The target is a calcium-mediated lectin domain-containing protein from Pseudomonas.

Target sequence: MSEHSGLLLSNGYLAVGIGNSFFVSEDLTVIHTSQLLRIEAPGTGNSAGKFIITVNNPGNGGTAIPVGPGNPSQLTYERYGYPTRHAGSGSITFVWDPTRKTLDATFEAVLVPVAQYPAVKLTDGAIRYFE

Starting antibody Fv, numbered sequentially along each of VH and VL: VH: QVQLVQSGAEVKKPGASVKVSCKASGYTFTSSNAHWVRQAPGQGLEWMGYIYFDDGDTKYAQNFQDRVTMTRDTSISTAYMELSRLRSDDTAVYYCARLIRKKGEKKYKLYWGQGTTVTVSS VL: DIVMSQSPSSLSASVGDRVTITCKSSQSFGGILESLLRLAWYQQKPGKSPKLLIYWNFLLYSGVPDRFSGSGSGTDFTLTISSLQPEDFATYYCQQQYSGGTFGQGTKLEIK

All structures and effects of edits described here come from computational predictions rather than measurements.

## Design 1

What happens on changing VH lysine 106 to tyrosine and VL leucine 33 to histidine? The lysine forms a salt bridge with target Asp27, and the leucine rests against target Ala15, Val16 and Phe22.

Result: Predicted binding is about the same, so the start remains the running best. VH Tyr106 only grazes target Ser10, while VL His33 meets target Val16, Gly17 and Phe22. The salt bridge may be dispensable, or its loss may be offset.

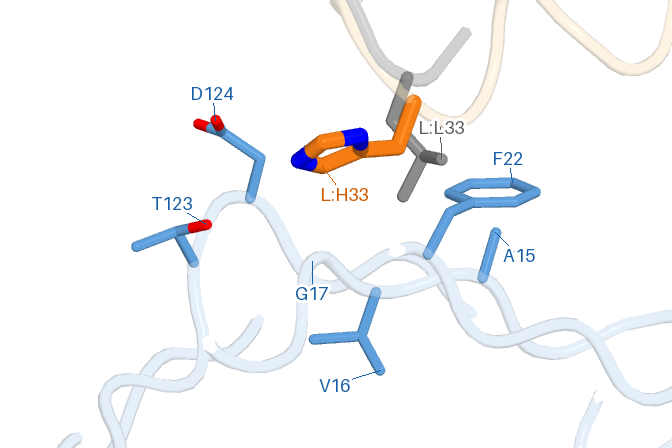
VL leucine 33 to histidine near target Val16 and Phe22, with the old side chain gray, the new one orange and target residues blue. Throughout, dashed lines are the polar contacts of just the one model drawn; a bond that most other predictions lack is treated as absent in the text.

## Design 2

What about VH arginine 101 to threonine? The arginine only brushes target Asn11 and Glu131.

Result: The edit is computed to be neutral and is not kept. Threonine makes no lasting contact, and there was probably little to lose.

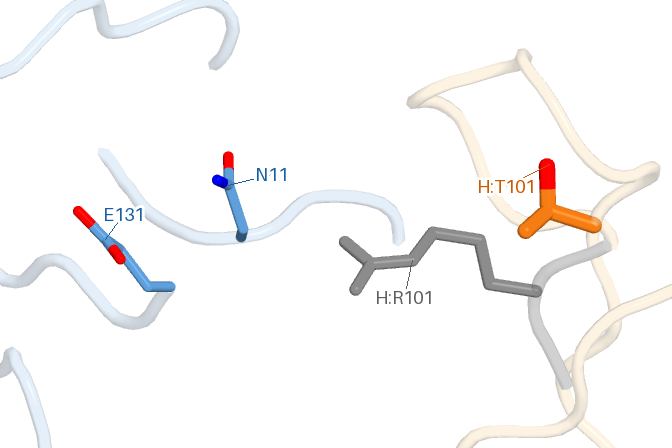
VH arginine 101 to threonine, with target Asn11 and Glu131.

## Design 3

How does VH serine 32 to arginine fare? This CDR-H1 serine just reaches target Glu3.

Result: The edit is predicted to improve binding greatly and joins the running best. Arginine hydrogen-bonds to the backbone of target Leu8 and Ser10 and lies against Leu8 and Phe130. Its length and multiple hydrogen-bond donors likely let it grip backbone that serine cannot reach.

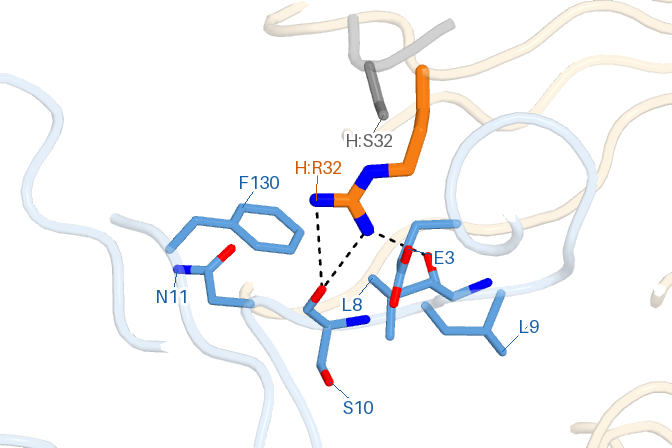
VH serine 32 to arginine, with target Leu8, Ser10 and Phe130.

## Design 4

What follows from VL leucine 33 to isoleucine with VL glutamine 97 to tyrosine? The leucine now touches target Ala15 and Val16. The glutamine, in CDR-L3, contacts target Gly6 and Leu7 and has a backbone hydrogen bond with Ser5.

Result: The pair is computed to be strongly favorable, and both edits carry forward. VL Ile33 sits against target Val16, Phe22 and Asp124, and VL Tyr97 against target Ser5 and Leu7. A closer fit is plausible, but neither edit can be credited alone.

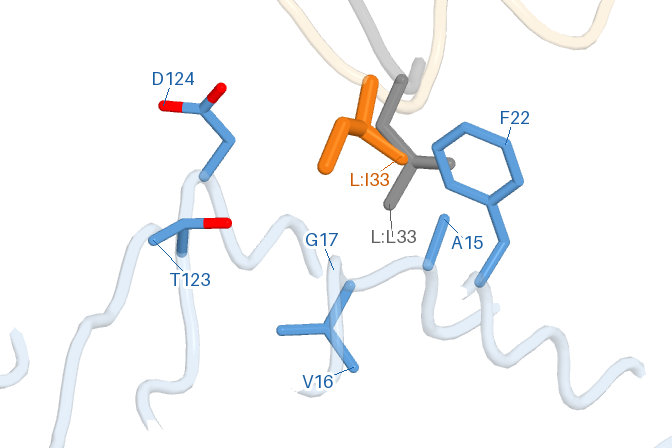
VL leucine 33 to isoleucine, with target Val16, Phe22 and Asp124.

## Design 5

What does VH leucine 99 to proline do? This CDR-H3 leucine contacts target Leu7 and Leu9.

Result: It is predicted to impair binding severely and is dropped. Proline keeps only the Leu9 contact, and VH Arg32 loses its hold on target Leu8. Proline's short reach and constrained backbone may disturb both the hydrophobic patch and its neighbors.

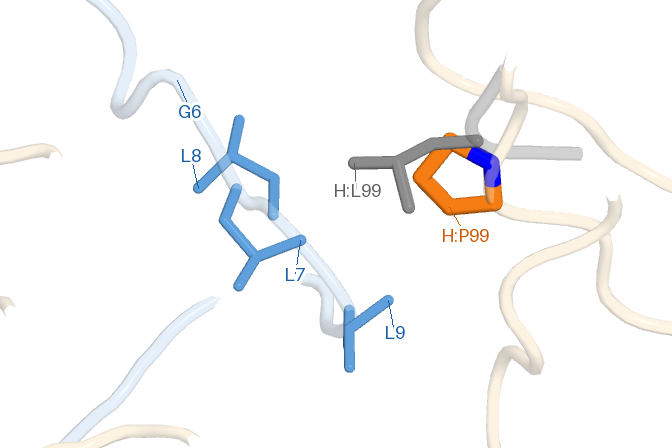
VH leucine 99 to proline, with target Leu7 and Leu9.

## Design 6

What if VH leucine 99 to proline comes with VL isoleucine 33 to leucine? The VH leucine touches target Leu7 and Leu9, and the isoleucine touches target Val16, Phe22 and Asp124.

Result: The combination is computed to be highly unfavorable, and the running best stands. VL Leu33 keeps the same partners, while VH Pro99 again misses target Leu7. Given its effect alone, proline is the likely cause.

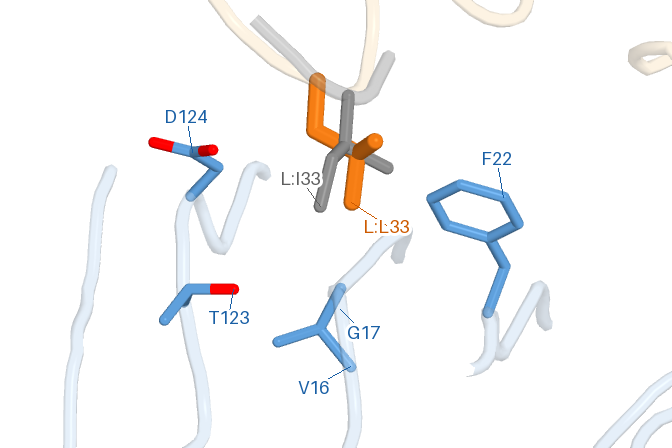
VL isoleucine 33 to leucine, with target Val16, Phe22 and Asp124.

## Design 7

How do VL arginine 38 to histidine and VL leucine 60 to serine fare together? The arginine hydrogen-bonds to target Tyr13, and the leucine has a backbone hydrogen bond with target Asn46.

Result: This design is predicted to impair binding greatly and is set aside. Histidine touches Tyr13 without the hydrogen bond, serine has no steady partner, and VL Phe58 loses its own bond to target Asn46. These lost polar links may explain the drop, though either edit could dominate.

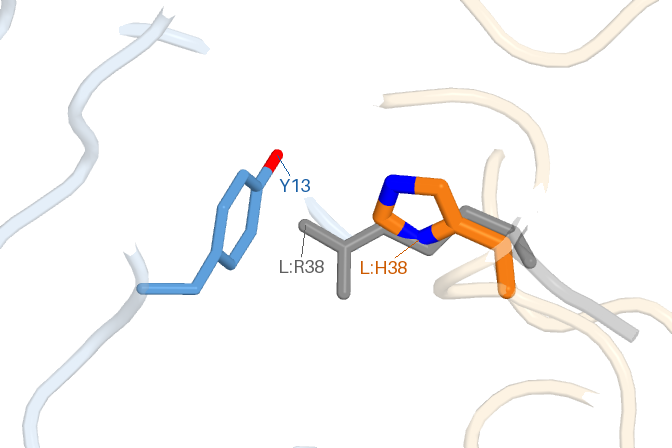
VL arginine 38 to histidine beside target Tyr13, with the old binder overlaid on the new pose.

## Design 8

What comes of VL phenylalanine 58 to leucine plus VL tyrosine 61 to alanine, both in CDR-L2? The phenylalanine contacts target Phe22, Val24 and Ser47 and has a backbone hydrogen bond with Asn46. The tyrosine leans on target Leu9.

Result: The pair is computed to be strongly unfavorable and is not kept. The complex cannot be modelled reliably, so the new contacts are unknown. One or both rings probably supply packing that a smaller side chain cannot.

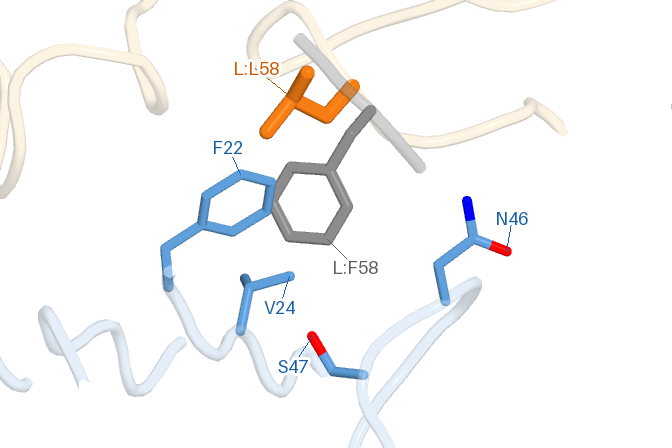
VL phenylalanine 58 to leucine, with target Phe22, Val24, Asn46 and Ser47.

## Design 9

What is the effect of VL tyrosine 97 to tryptophan? The tyrosine lies against target Ser5 and Leu7.

Result: The edit is predicted to impair binding, so tyrosine stays. Tryptophan holds Leu7 but loses Ser5, suggesting that the larger ring fits this space less well.

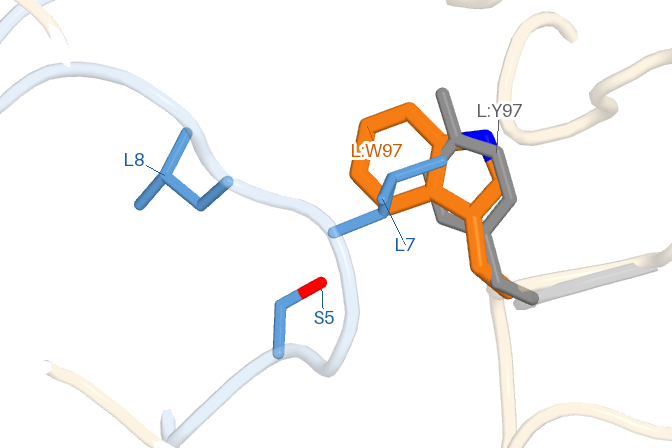
VL tyrosine 97 to tryptophan, with target Ser5 and Leu7.

## Design 10

What about VH tyrosine 52 to phenylalanine with VL tyrosine 98 to alanine? The first tyrosine touches target His4 and hydrogen-bonds to the backbone of target Ser5. The second has no regular target contact.

Result: Computed binding is essentially unchanged, and neither edit is kept. VH Phe52 still meets His4 without the hydrogen bond, and VL Ala98 stays out of contact. That hydrogen bond seems to contribute little.

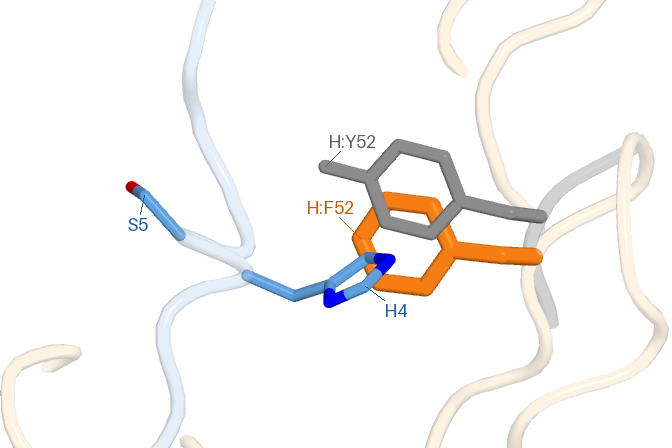
VH tyrosine 52 to phenylalanine, with target His4 and Ser5.

## Design 11

What happens with VH tyrosine 108 to isoleucine and VL tyrosine 98 to methionine? VH Tyr108 rests on target Leu9 and pairs with it backbone to backbone, while VL Tyr98 has no steady partner.

Result: The design is predicted to impair binding sharply and is dropped. Isoleucine keeps both links to Leu9 and adds target Ser10, and methionine gains no contact. However, VH Arg32 loses its bonds to target Leu8 and Ser10, hinting that the VH Tyr108 ring helps position it.

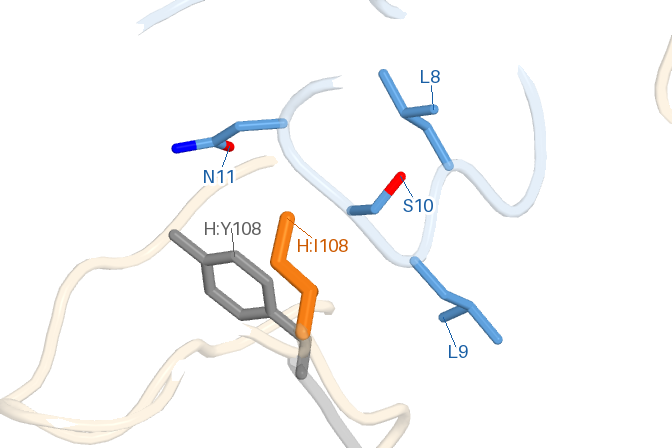
VH tyrosine 108 to isoleucine, with target Leu9 and Ser10.

## Design 12

How does VH tyrosine 108 to arginine fare alone? It replaces the same tyrosine that contacts and pairs with target Leu9.

Result: The edit is computed to be very unfavorable, leaving the running best in place. The new arginine retains Leu9, reaches target Phe130 and bonds to the backbone of target Ser10 and Glu131. Yet VH Arg32 again loses its backbone bonds, so the added contacts apparently cost more valuable ones.

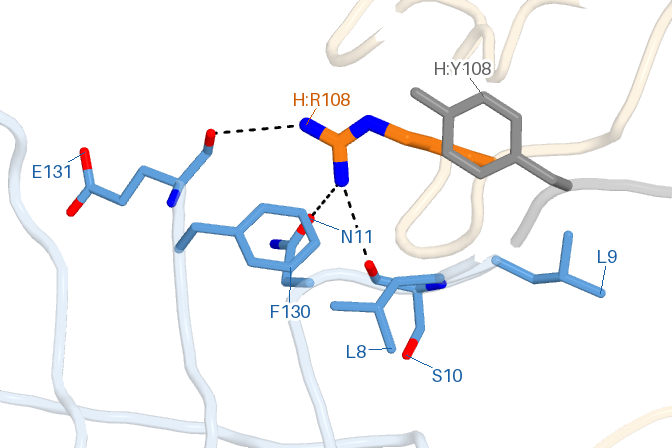
VH tyrosine 108 to arginine, with target Leu9, Ser10, Phe130 and Glu131.

## Design 13

What do VL leucine 36 to glutamate and VL asparagine 57 to methionine do? Neither original residue touches the target consistently.

Result: The pair is predicted to improve binding and becomes part of the running best. Methionine settles against target Phe22, glutamate makes no lasting contact, and VH Tyr52 regains target Glu3. Extra hydrophobic cover for Phe22 is a plausible reason, although the edits are not tested separately.

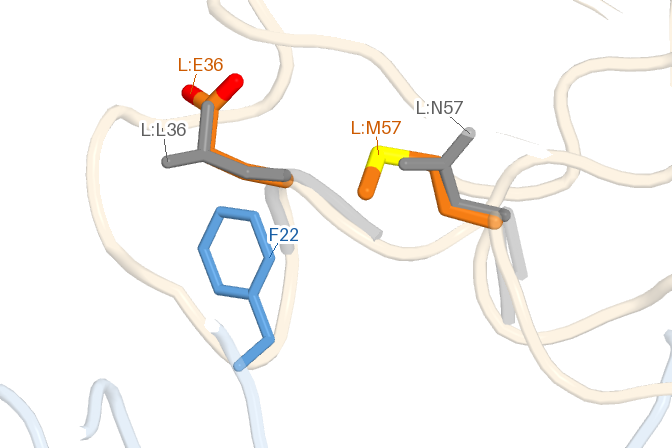
VL asparagine 57 to methionine and VL leucine 36 to glutamate, with target Phe22.

## Design 14

What follows from VL isoleucine 33 to lysine? This CDR-L1 isoleucine contacts target Val16, Phe22 and Asp124.

Result: The edit is computed to be unfavorable and is not kept. Lysine touches only Asp124, probably because its charged tip suits the nonpolar Val16 and Phe22 poorly.

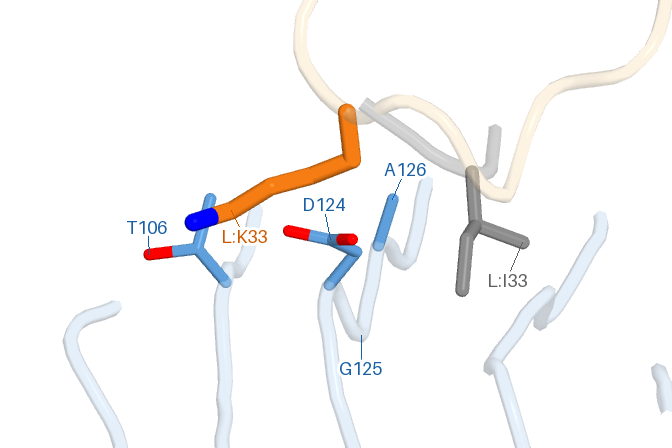
VL isoleucine 33 to lysine near target Asp124 and Ala126, with the old binder overlaid on the new pose.

## Design 15

What about VL arginine 38 to serine? The arginine now hydrogen-bonds to target Ser5 and Tyr13.

Result: The change is predicted to impair binding, so arginine remains. Serine bonds to target His4 instead and is presumably too short to bridge the former partners.

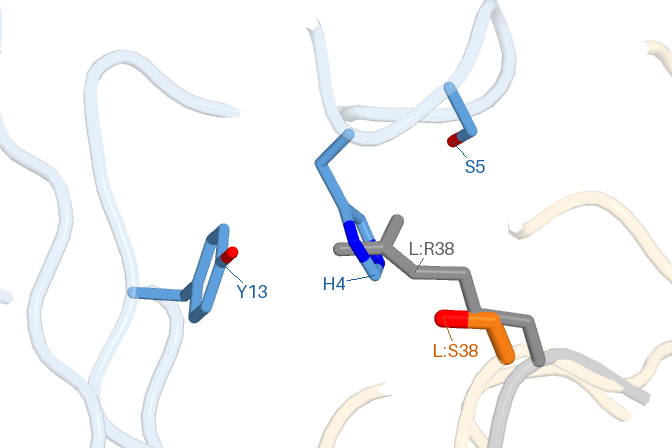
VL arginine 38 to serine, with target His4, Ser5 and Tyr13.

## Design 16

What if VH leucine 99 to proline accompanies VL isoleucine 32 to proline? The leucine contacts target Leu7 and Leu9, and the isoleucine skims target Asp124.

Result: This pairing is computed to be strongly unfavorable and is dropped. VL Pro32 still skims Asp124, whereas VH Pro99 loses Leu7 and VH Arg32 loses target Leu8. The repeated pattern points to VH Pro99.

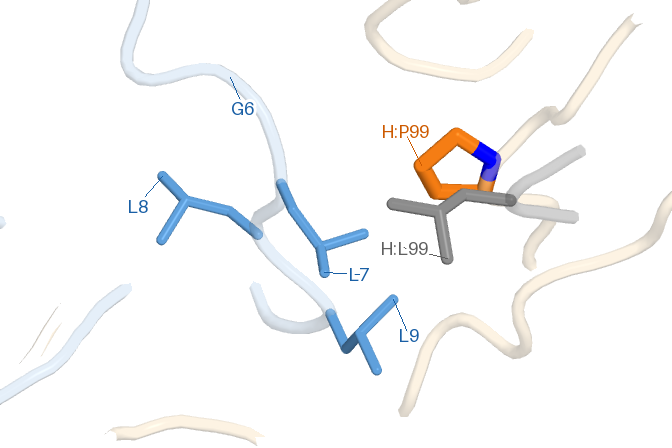
VH leucine 99 to proline, with target Gly6 through Leu9.

## Design 17

How do VH leucine 99 to aspartate and VL glutamate 34 to tryptophan fare? The leucine touches target Leu7 and Leu9. The glutamate contacts target Ala126, hydrogen-bonds to Tyr13 and forms a salt bridge with Arg128.

Result: The design is predicted to impair binding greatly, and the running best stands. Aspartate only grazes the target leucines, while tryptophan touches Tyr13 and Ala126 without either polar link. A charge in a hydrophobic patch, the lost links, or both may be responsible.

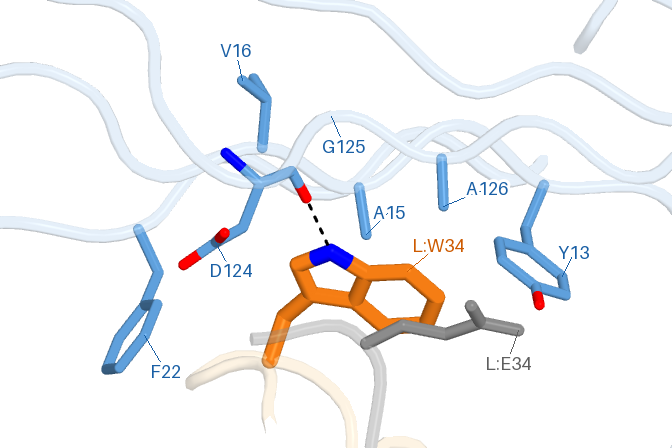
VL glutamate 34 to tryptophan, with target Tyr13 and Ala126.

## What does this target want from a binder?

Design 13 is the best overall, with predicted binding far better than the start. It carries VH Arg32 along with VL Ile33, Glu36, Met57 and Tyr97.

Final sequence: VH: QVQLVQSGAEVKKPGASVKVSCKASGYTFTSRNAHWVRQAPGQGLEWMGYIYFDDGDTKYAQNFQDRVTMTRDTSISTAYMELSRLRSDDTAVYYCARLIRKKGEKKYKLYWGQGTTVTVSS VL: DIVMSQSPSSLSASVGDRVTITCKSSQSFGGIIESELRLAWYQQKPGKSPKLLIYWMFLLYSGVPDRFSGSGSGTDFTLTISSLQPEDFATYYCQQYYSGGTFGQGTKLEIK

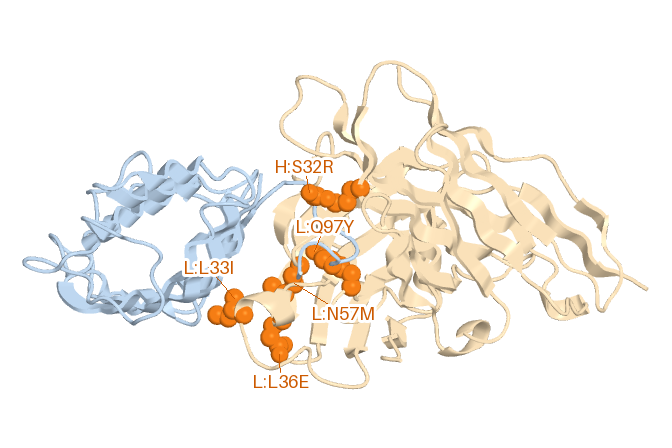
The final complex, with the target pale blue, the binder pale orange and side chains that differ from the start as orange spheres.

Along the target loop from Ser5 to Asn11, the predictions favor a long hydrogen-bond donor, arginine, at VH 32, the clearest single gain. They also favor hydrophobic leucine at VH 99, tyrosine at VH 108, and tyrosine over tryptophan at VL 97.

Around target Val16, Phe22 and Val24, they favor nonpolar side chains: VL Ile33 and, on evidence from paired edits only, VL Met57 and Phe58. Target Tyr13 appears to prefer polar partners, namely VL Arg38 and possibly VL Glu34.

The predictions argue against proline and probably aspartate at VH 99, isoleucine or arginine at VH 108, lysine at VL 33, a shorter side chain at VL 38, and trimming the CDR-L2 contacts. VH 52, 101 and 106 and VL 98 seem to tolerate the neutral edits tried, whereas designs that loosen the backbone bonds of VH Arg32 are consistently computed to be unfavorable.